# Side-chain replacements in a minibinder against a DUF2249 protein

The starting design was a 70-residue minibinder that laid two helices against a largely helical face of a DUF2249 domain-containing protein from Pseudomonadota. All structures and binding outcomes here were computed, and none was checked by experiment.

Target sequence: MNNSHPHILLDVRGLEAPEPLERVLDALAVLPLGQRLCMLIDREPHPLYGILDNNHFQYQVATLPDHRYQILIWHKD

Starting design: MNMSKKELKKALKKALKAIMRVILKYMYEIDDEIYENEDLDEDEREELKELYEIFLKLFDALFKIIKELS

Modelled complex:
């Protein structure tokens, strides 16, 4: 029961738009059912949420210190 | 010059991903304008929202095509 730890970490801090979303979407295309992707990014990726909703993913957003966002993403069952 | 079905699908995926990258760039830019520019009037804001939705529709269509090619 370690829901605060990602199964797969994707750190896209320091990358310019649109590369963070490109990378997360590539990772999601191969993400197995029942596994989670944790995206670490340095600004809130608003365009991602509509895409996730439209493609049957669930997600949780956590705001971390030092201008970090952690978005945990997994397939909607 | 004969390309295999596999090579042709790979080339198409690459082209579609390049187009999707451009679409994402503009979705980011439109989103920033909508969220950050408090000086937009109602007509300008609505126009930006409509344009964003068109880009999102196009992105979703291409994303589905990429899945079919996999």
């Amino acid at each position: 029961m370690n829901n605060s730890h990602p199964h797969i970490l994707l750190d896209v801090r320091g990358l310019e738009a649109p590369e963070p979303l490109e990378r997360v979407l590539d990772a999601l295309a191969v993400l197995p059912l029942g596994q989670r992707l944790c995206m670490l990014i340095d600004r809130e990726p608003h365009p991602l949420y509509g895409i996730l909703d439209n493609n049957h993913f669930q997600y949780q957003v956590a705001t971390l210190p030092d201008h970090r966002y952690q978005i945990l993403i997994w397939h909607k069952d | 010059m004969n390309m295999s079905k596999k090579e042709l699908k790979k080339a198409l995926k690459k082209a579609l991903k390049a187009i999707m990258r451009v679409i994402l760039k503009y979705m980011y830019e439109i989103d920033d304008e909508i969220y950050e520019n408090e000086d937009l009037d109602e007509d300008e804001r609505e126009e930006l929202k409509e344009l964003y939705e068109i880009f999102l529709k196009l992105f979703d269509a291409l994303f589905k095509i990429i899945k079919e090619l996999s």

The binder's first helix covered target Pro18, Leu21, Pro47 and Ile51, with salt bridges from Lys17, Arg21 and Asp32 to target Asp26, Glu22 and Arg43, respectively. The second helix rested on target Leu25 and Ile51 and hydrogen-bonded to target Asn54 and Asn55. Each candidate was made by replacing binder residues in the best design so far, the template, and was compared with it.

## 1. K17L and D60E

Lys17, in the first helix, paired with target Asp26, while Asp60, in the second, hydrogen-bonded to target Asn54. For the K17L/D60E variant, predicted binding deteriorated sharply, and the template stayed. No reliable pose emerged. Leucine cannot form the salt bridge and glutamate may overreach the asparagine, so either could have been responsible.

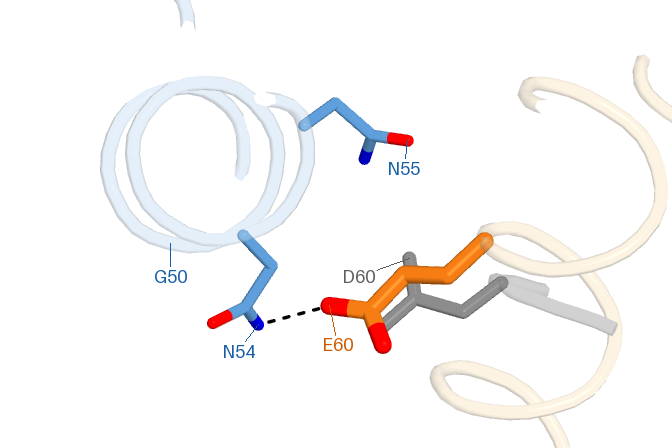
D60E beside target Gly50, Asn54 and Asn55, with the old side chain gray, the new one orange and target residues blue. Only one of the repeated predictions is pictured each time, with dashes for its possible hydrogen bonds; the discussion ignores those that don't recur across predictions.

## 2. L24M and F63Y

Leu24 lay against target Pro18 and Leu21, and Phe63 against target Asn55. All told, the L24M/F63Y variant was predicted to bind no differently and was not kept. Met24 also reached target Glu22, Tyr63 stayed on the asparagine, and binder Asp31 gained a hydrogen bond to target His46. Both replacements were conservative, which probably explains the tolerance.

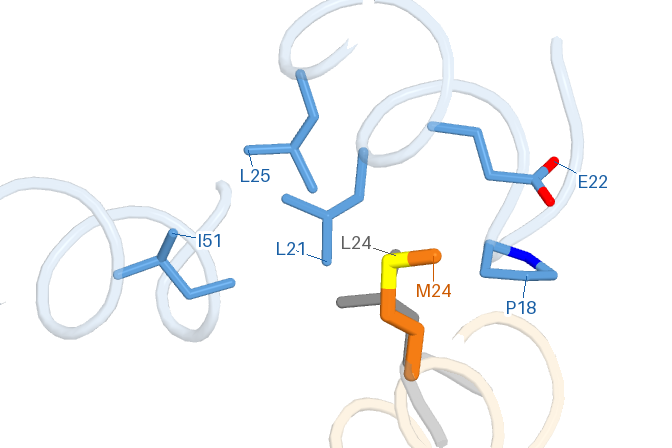
L24M with target Pro18, Leu21, Glu22, Leu25 and Ile51.

## 3. R21N and D32W

Arg21 leaned on target Pro18 and paired with target Glu22; Asp32 paired with target Arg43. R21N with D32W was a predicted loss for binding and was dropped. The binder could not be placed with confidence. Both replacements removed a charge complementary to the target, a plausible cost that could not be divided between them.

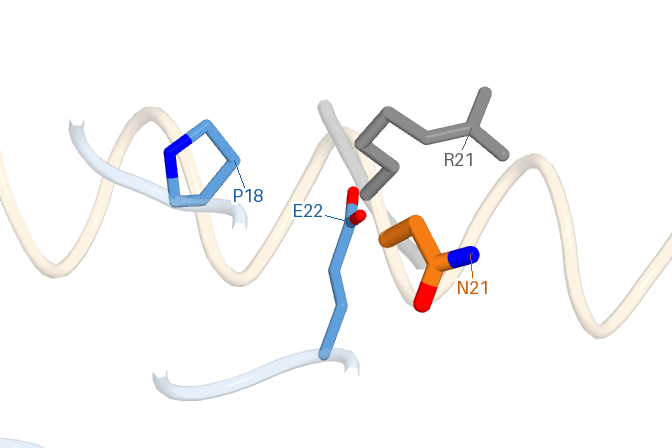
R21N with target Pro18 and Glu22.

## 4. D60S

Here Asp60, the partner of target Asn54, was replaced alone. Benchmarked against the template, D60S ranked higher for predicted binding and was carried forward. Serine kept the hydrogen bond and packing. Binder Phe63 now reached target Leu28 and Ala29, and Lys67 also met that alanine, while Asp31 and Tyr35 drew away from target Pro47 and His46. A smaller, uncharged side chain may have let the second helix settle closer.

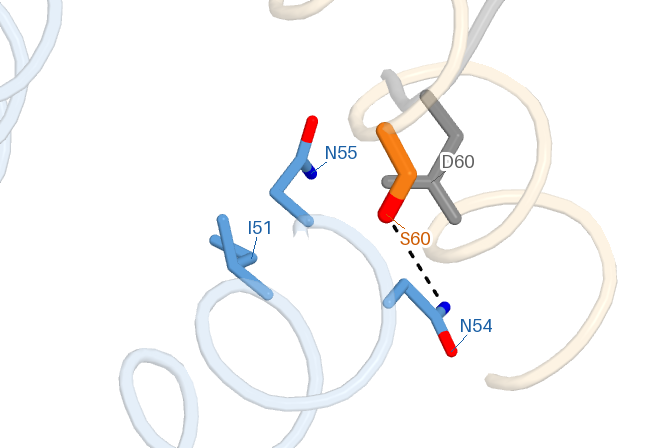
D60S with target Ile51, Asn54 and Asn55.

## 5. K17R and R21Y

Lys17 and Arg21 formed the salt bridges to target Asp26 and Glu22. For the K17R/R21Y variant, computed binding fell steeply, so the template stood. Arg17 kept its bridge, but Tyr21 only packed against the glutamate. Farther off, binder Ser60 lost its packing on target Asn54, and Lys67 its hydrogen bond to target Asn55. The pair may have shifted the binder, though neither replacement could be singled out.

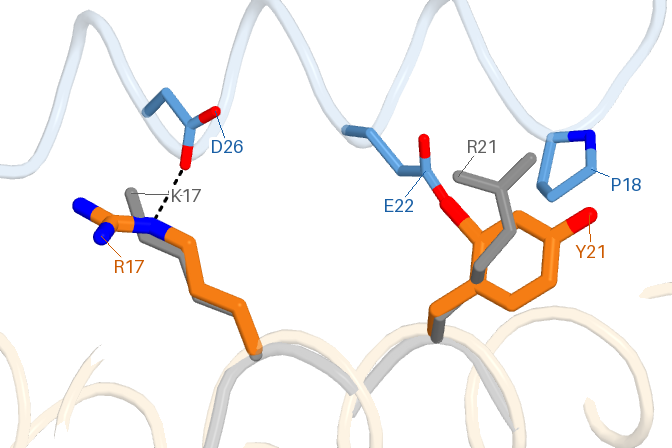
R21Y and K17R with target Pro18, Glu22 and Asp26.

## 6. D41S and F63H

Asp41 sat in the loop between the helices with no lasting target contact, whereas Phe63 lay among target Leu25, Leu28, Ala29 and Asn55. Overall, the D41S/F63H variant was predicted to bind far more weakly and was discarded. It had no trustworthy pose. Histidine is more polar than phenylalanine, but the loop replacement might equally have disturbed the binder's fold, so the cause remained open.

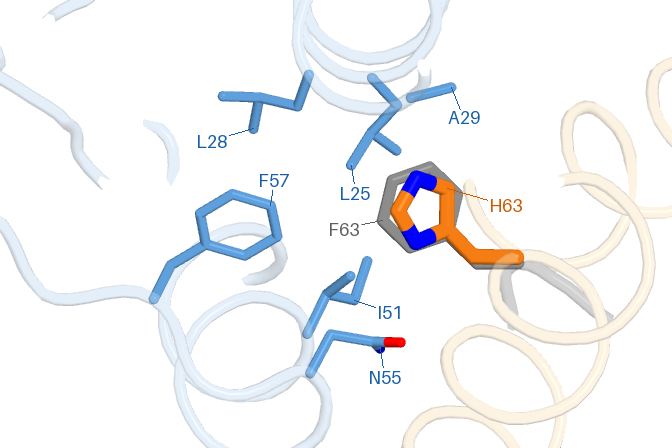
F63H, laid onto the template's pose, with target Leu25, Leu28, Ala29, Ile51, Asn55 and Phe57.

## 7. F59K and S70V

Phe59 rested on target Leu25 and Ile51, and the terminal Ser70 just brushed target Ala29 and Val30. F59K with S70V was a large predicted loss for binding and went no further. No convincing complex formed. Burying lysine's charge against aliphatic side chains seemed the likelier problem, although the valine was not tested separately.

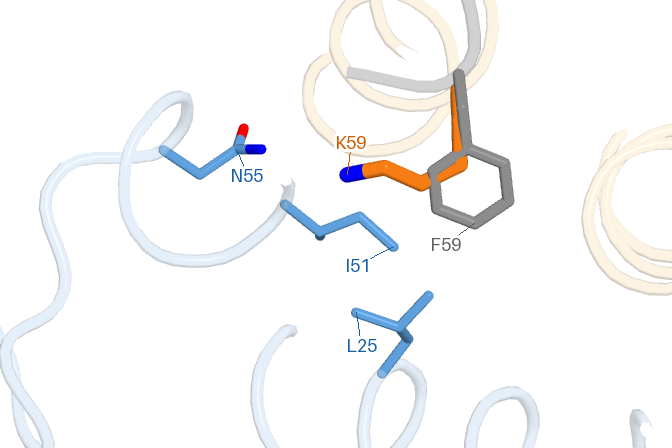
F59K with target Leu25, Ile51 and Asn55.

## 8. Y35R and S70Q

Tyr35, late in the first helix, no longer held a steady contact, and Ser70 only grazed target Ala29 and Val30. Against the template, the Y35R/S70Q variant ranked higher for predicted binding and took its place. Arg35 packed and hydrogen-bonded with target His46, Gln70 settled onto the alanine and valine, and Ser60's backbone gained a hydrogen bond to target Asn55. Long, flexible side chains apparently bridged gaps at opposite edges of the interface; either or both may have helped.

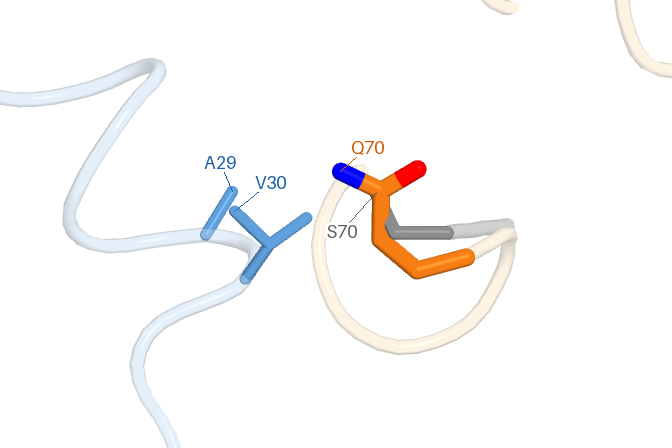
S70Q with target Ala29 and Val30.

## 9. K25Q and Y28V

Binder Lys25 had by now no stable contact, while Tyr28 spread across target Ala17, Pro18, Leu21 and Pro47. For the K25Q/Y28V variant, binding probably improved, according to the prediction, and it became the template. Gln25 met target Pro18, and Val28 touched only target Ala17. Binder Leu24 moved from Pro18 toward target Glu22 and Leu25, Asp31 regained target Pro47, and Gln70 left target Ala29. Removing the bulky ring may have let the first helix reseat, though the glutamine's share was unknown.

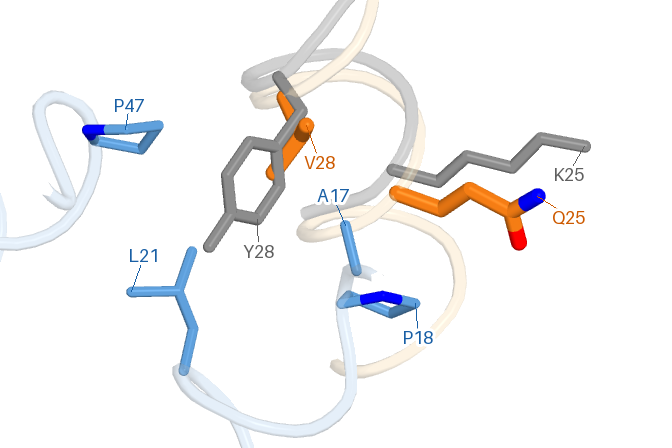
Y28V and K25Q with target Ala17, Pro18, Leu21 and Pro47.

## 10. F59A, F63H and K67A

In the second helix, Phe59 covered target Leu25 and Ile51, and Phe63 touched target Leu25, Leu28, Ala29, Asn55 and Phe57. Lys67 lay on target Ala29 and hydrogen-bonded to target Asn55. Taken together, F59A/F63H/K67A was predicted to bind more strongly, and all three were retained.

Ala59 kept only target Ile51, His63 kept all but target Phe57, and Ala67 kept only target Ala29, which Gln70 also regained. Asp31 slipped off target Pro47. The contacts do not explain the gain, though a less bulky helix face may have fitted better. F63H had also been in candidate 6, so its effect there depended on context or D41S was to blame.

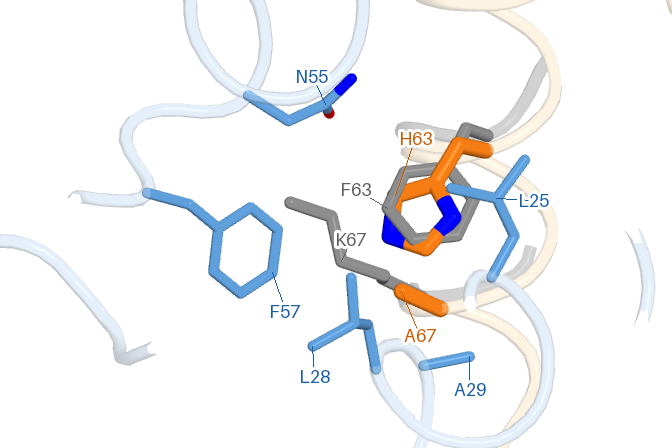
F63H and K67A with target Leu25, Leu28, Ala29, Asn55 and Phe57.

## 11. R21Q and A67K

Arg21 touched target Pro18 and paired with target Glu22, and Ala67 sat on target Ala29. R21Q with A67K was predicted to be binding-neutral, leaving the template unchanged. Gln21 still packed on the glutamate, Lys67 merely skimmed target Ala29 and His75, and Gln70 lost Ala29. The salt bridge from position 21 appeared dispensable in this setting.

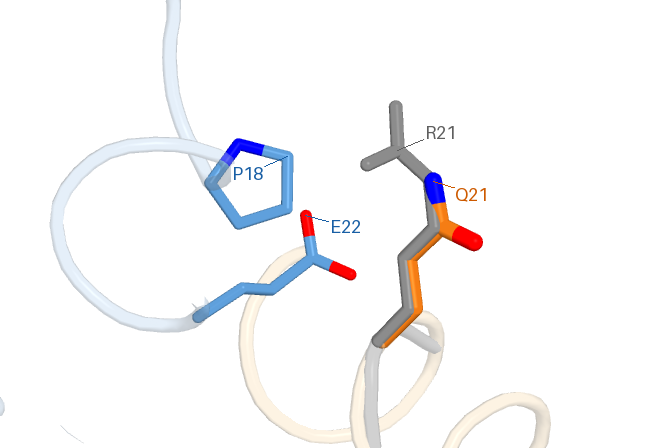
R21Q with target Pro18 and Glu22.

## 12. Q25L

Binder Gln25 lay against target Pro18. Compared with the template, Q25L ranked equally for predicted binding and was not adopted. Leucine made the same contact, suggesting that extra hydrophobicity bought nothing here.

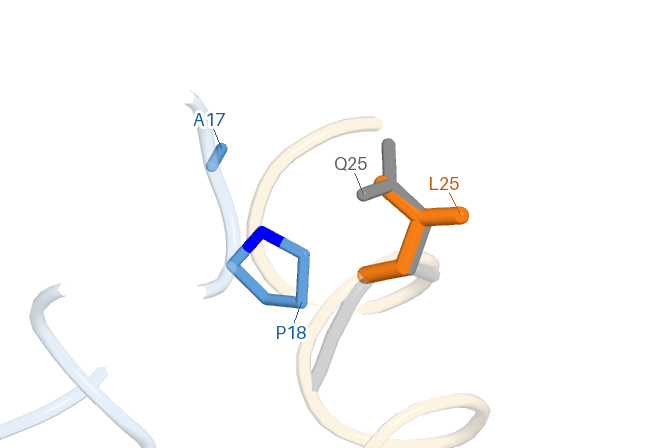
Q25L with target Ala17 and Pro18.

## 13. Q25E

The same glutamine, beside target Pro18, was next given a negative charge. For Q25E, modelled binding persisted essentially unchanged, and the template kept Gln25. Glutamate also touched the proline, presumably with its carboxylate left in solvent.

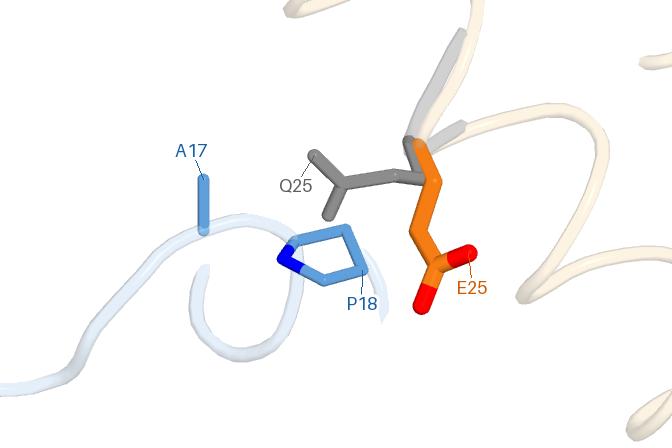
Q25E with target Ala17 and Pro18.

## 14. H63W

His63 sat among target Leu25, Leu28, Ala29 and Asn55. On balance, H63W was predicted to bind no differently, so histidine stayed. Tryptophan kept those contacts, reached target Phe57 and hydrogen-bonded to the backbone of target Leu25. The site evidently had room for a larger ring, but the added contacts brought no clear benefit.

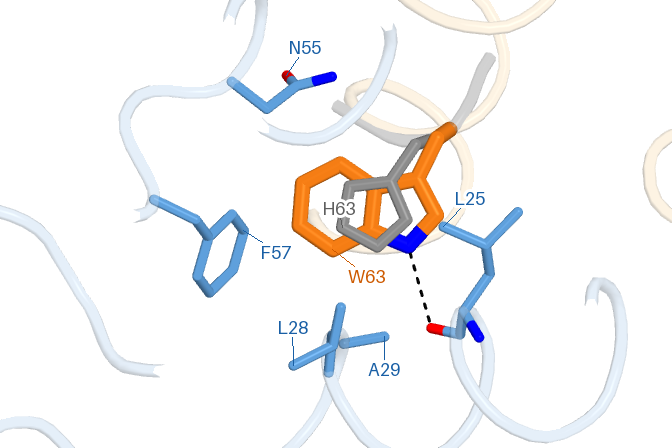
H63W with target Leu25, Leu28, Ala29, Asn55 and Phe57.

## 15. L56V

Leu56, in the second helix, packed against target Gly50 and Ile51. L56V was binding-neutral in the prediction and was set aside. The shorter valine touched only the glycine, so this position's contact with the isoleucine probably mattered little.

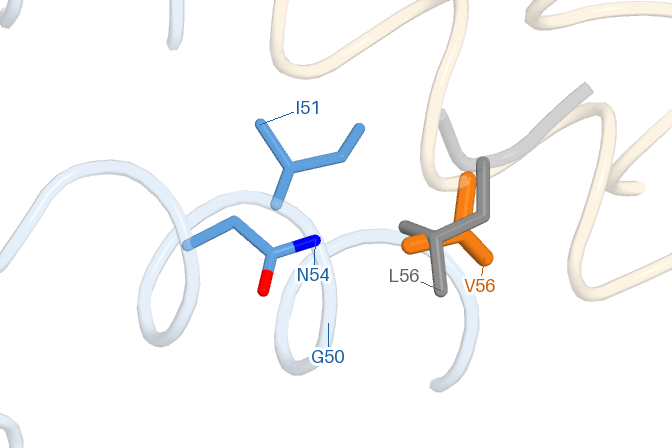
L56V with target Gly50, Ile51 and Asn54.

## 16. Q25Y

An aromatic ring was tried in place of Gln25, the neighbor of target Pro18. Measured only by prediction, Q25Y ranked level with the template for binding and was not kept. Tyrosine lay on the proline, and binder Asp31 touched target Pro47 again. With aliphatic, acidic and aromatic replacements all tolerated, position 25 looked like a permissive edge.

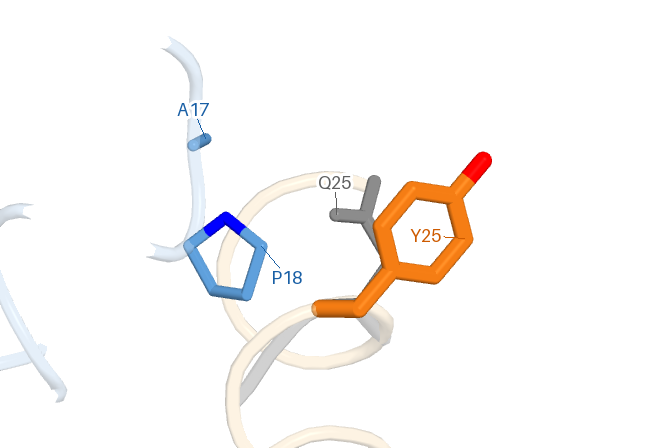
Q25Y with target Ala17 and Pro18.

## 17. R21Y and M27F

Arg21 contacted target Pro18 and Glu22, and Met27 lay on target Pro47 and Ile51. For the R21Y/M27F variant, expected binding stayed about the same, and the template stood. Both rings kept those packing partners. The bridge to Glu22 vanished, but binder Glu36 paired with target Arg43, and Leu24 and Asp31 met target Pro18 and Pro47, perhaps compensating. Tolerance of Tyr21 here pointed to K17R, or the earlier template, as the trouble in candidate 5.

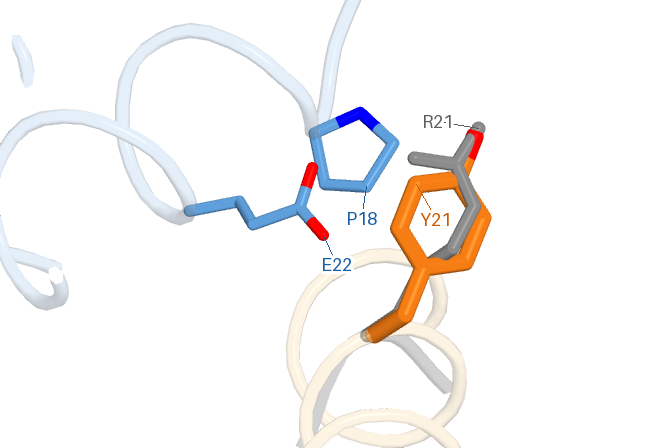
R21Y with target Pro18 and Glu22.

## 18. D31E, D32G and L56Y

Asp31 lightly touched target His46 and Pro47, Asp32 paired with target Arg43, and Leu56 covered target Gly50 and Ile51. All told, the D31E/D32G/L56Y variant was predicted to bind much more weakly and was rejected. Glu31 packed on the histidine and proline, Gly32 lost the salt bridge, and Tyr56 traded target Ile51 for Asn54. The missing bridge, glycine's poor helix propensity and crowding by tyrosine were all possible causes.

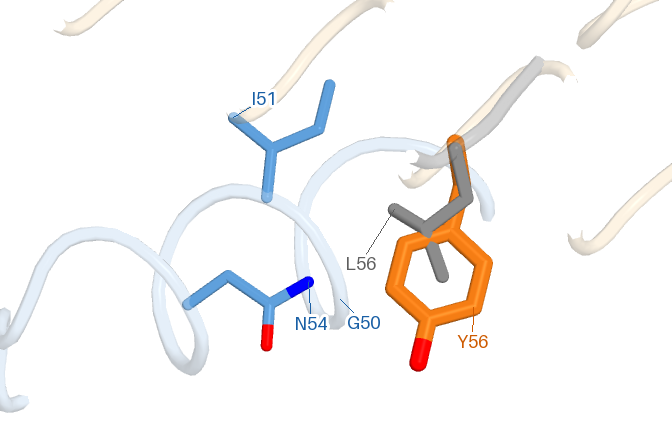
L56Y with target Gly50, Ile51 and Asn54.

## 19. M27T and S60Y

Met27 rested on target Pro47 and Ile51, while Ser60 hydrogen-bonded to target Asn54 and, through its backbone, Asn55. M27T with S60Y was a heavy predicted loss for binding, and the template remained. Thr27 no longer reached the isoleucine. Tyr60 packed on both asparagines and bonded to the Asn54 backbone, but His63 lost target Leu28 and Asn55, and Leu56 shifted from target Gly50 to Pro47. The ring may have levered the second helix away, with threonine's poorer packing possibly adding to the cost.

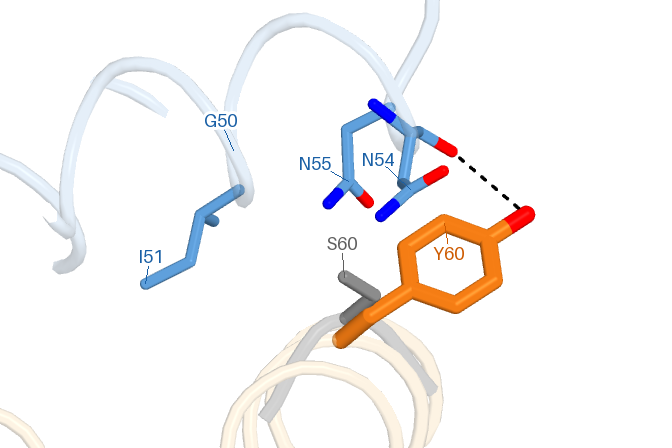
S60Y with target Gly50, Ile51, Asn54 and Asn55.

## The final design

The best design was candidate 10, carrying K25Q, Y28V, Y35R, F59A, D60S, F63H, K67A and S70Q. Its interface was modelled with confidence, and its predicted binding was far better than that of the starting design.

Final sequence: MNMSKKELKKALKKALKAIMRVILQYMVEIDDEIRENEDLDEDEREELKELYEIFLKLASALHKIIAELQ

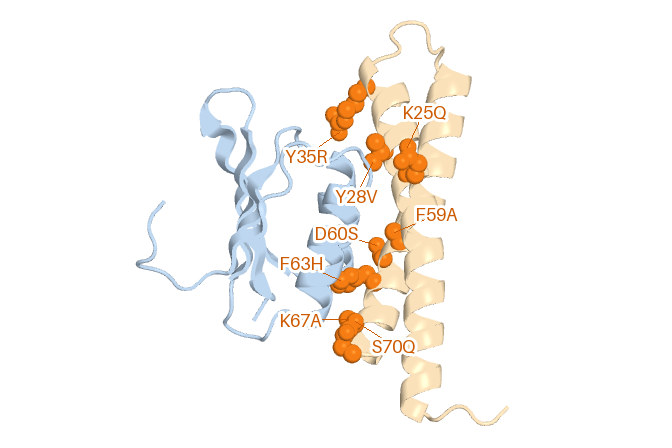
The whole final complex, with the target pale blue, the binder pale orange and side chains that differ from the start as orange spheres.

## What this target wants from a binder

The predictions favored a nonpolar center without excess bulk. Binder Leu24 covered target Leu21 and Leu25, while Met27, Leu56 and Ala59 gathered around target Ile51. Small side chains at binder positions 28, 59 and 67 featured in improvements, always alongside other replacements. Position 63 suited a ring, with histidine and tryptophan comparable in the final template. The clearest single preference was serine over aspartate at position 60, facing target Asn54.

Around that center, the predictions favored keeping Lys17 opposite target Asp26 and Asp32 opposite target Arg43: every candidate that changed either fared worse, although neither was changed alone. Long polar side chains, Arg35 at target His46 and Gln70 at target Ala29 and Val30, together served the edges well. Binder position 25 accepted varied chemistry, and position 21 could give up its charge in the final template.

The choices to avoid, on the evidence of combined replacements only, were a positive charge at binder position 59, larger side chains at 56 or 60, a short polar one at 27 and glycine at 32. Extra contacts alone did not reliably improve predicted binding.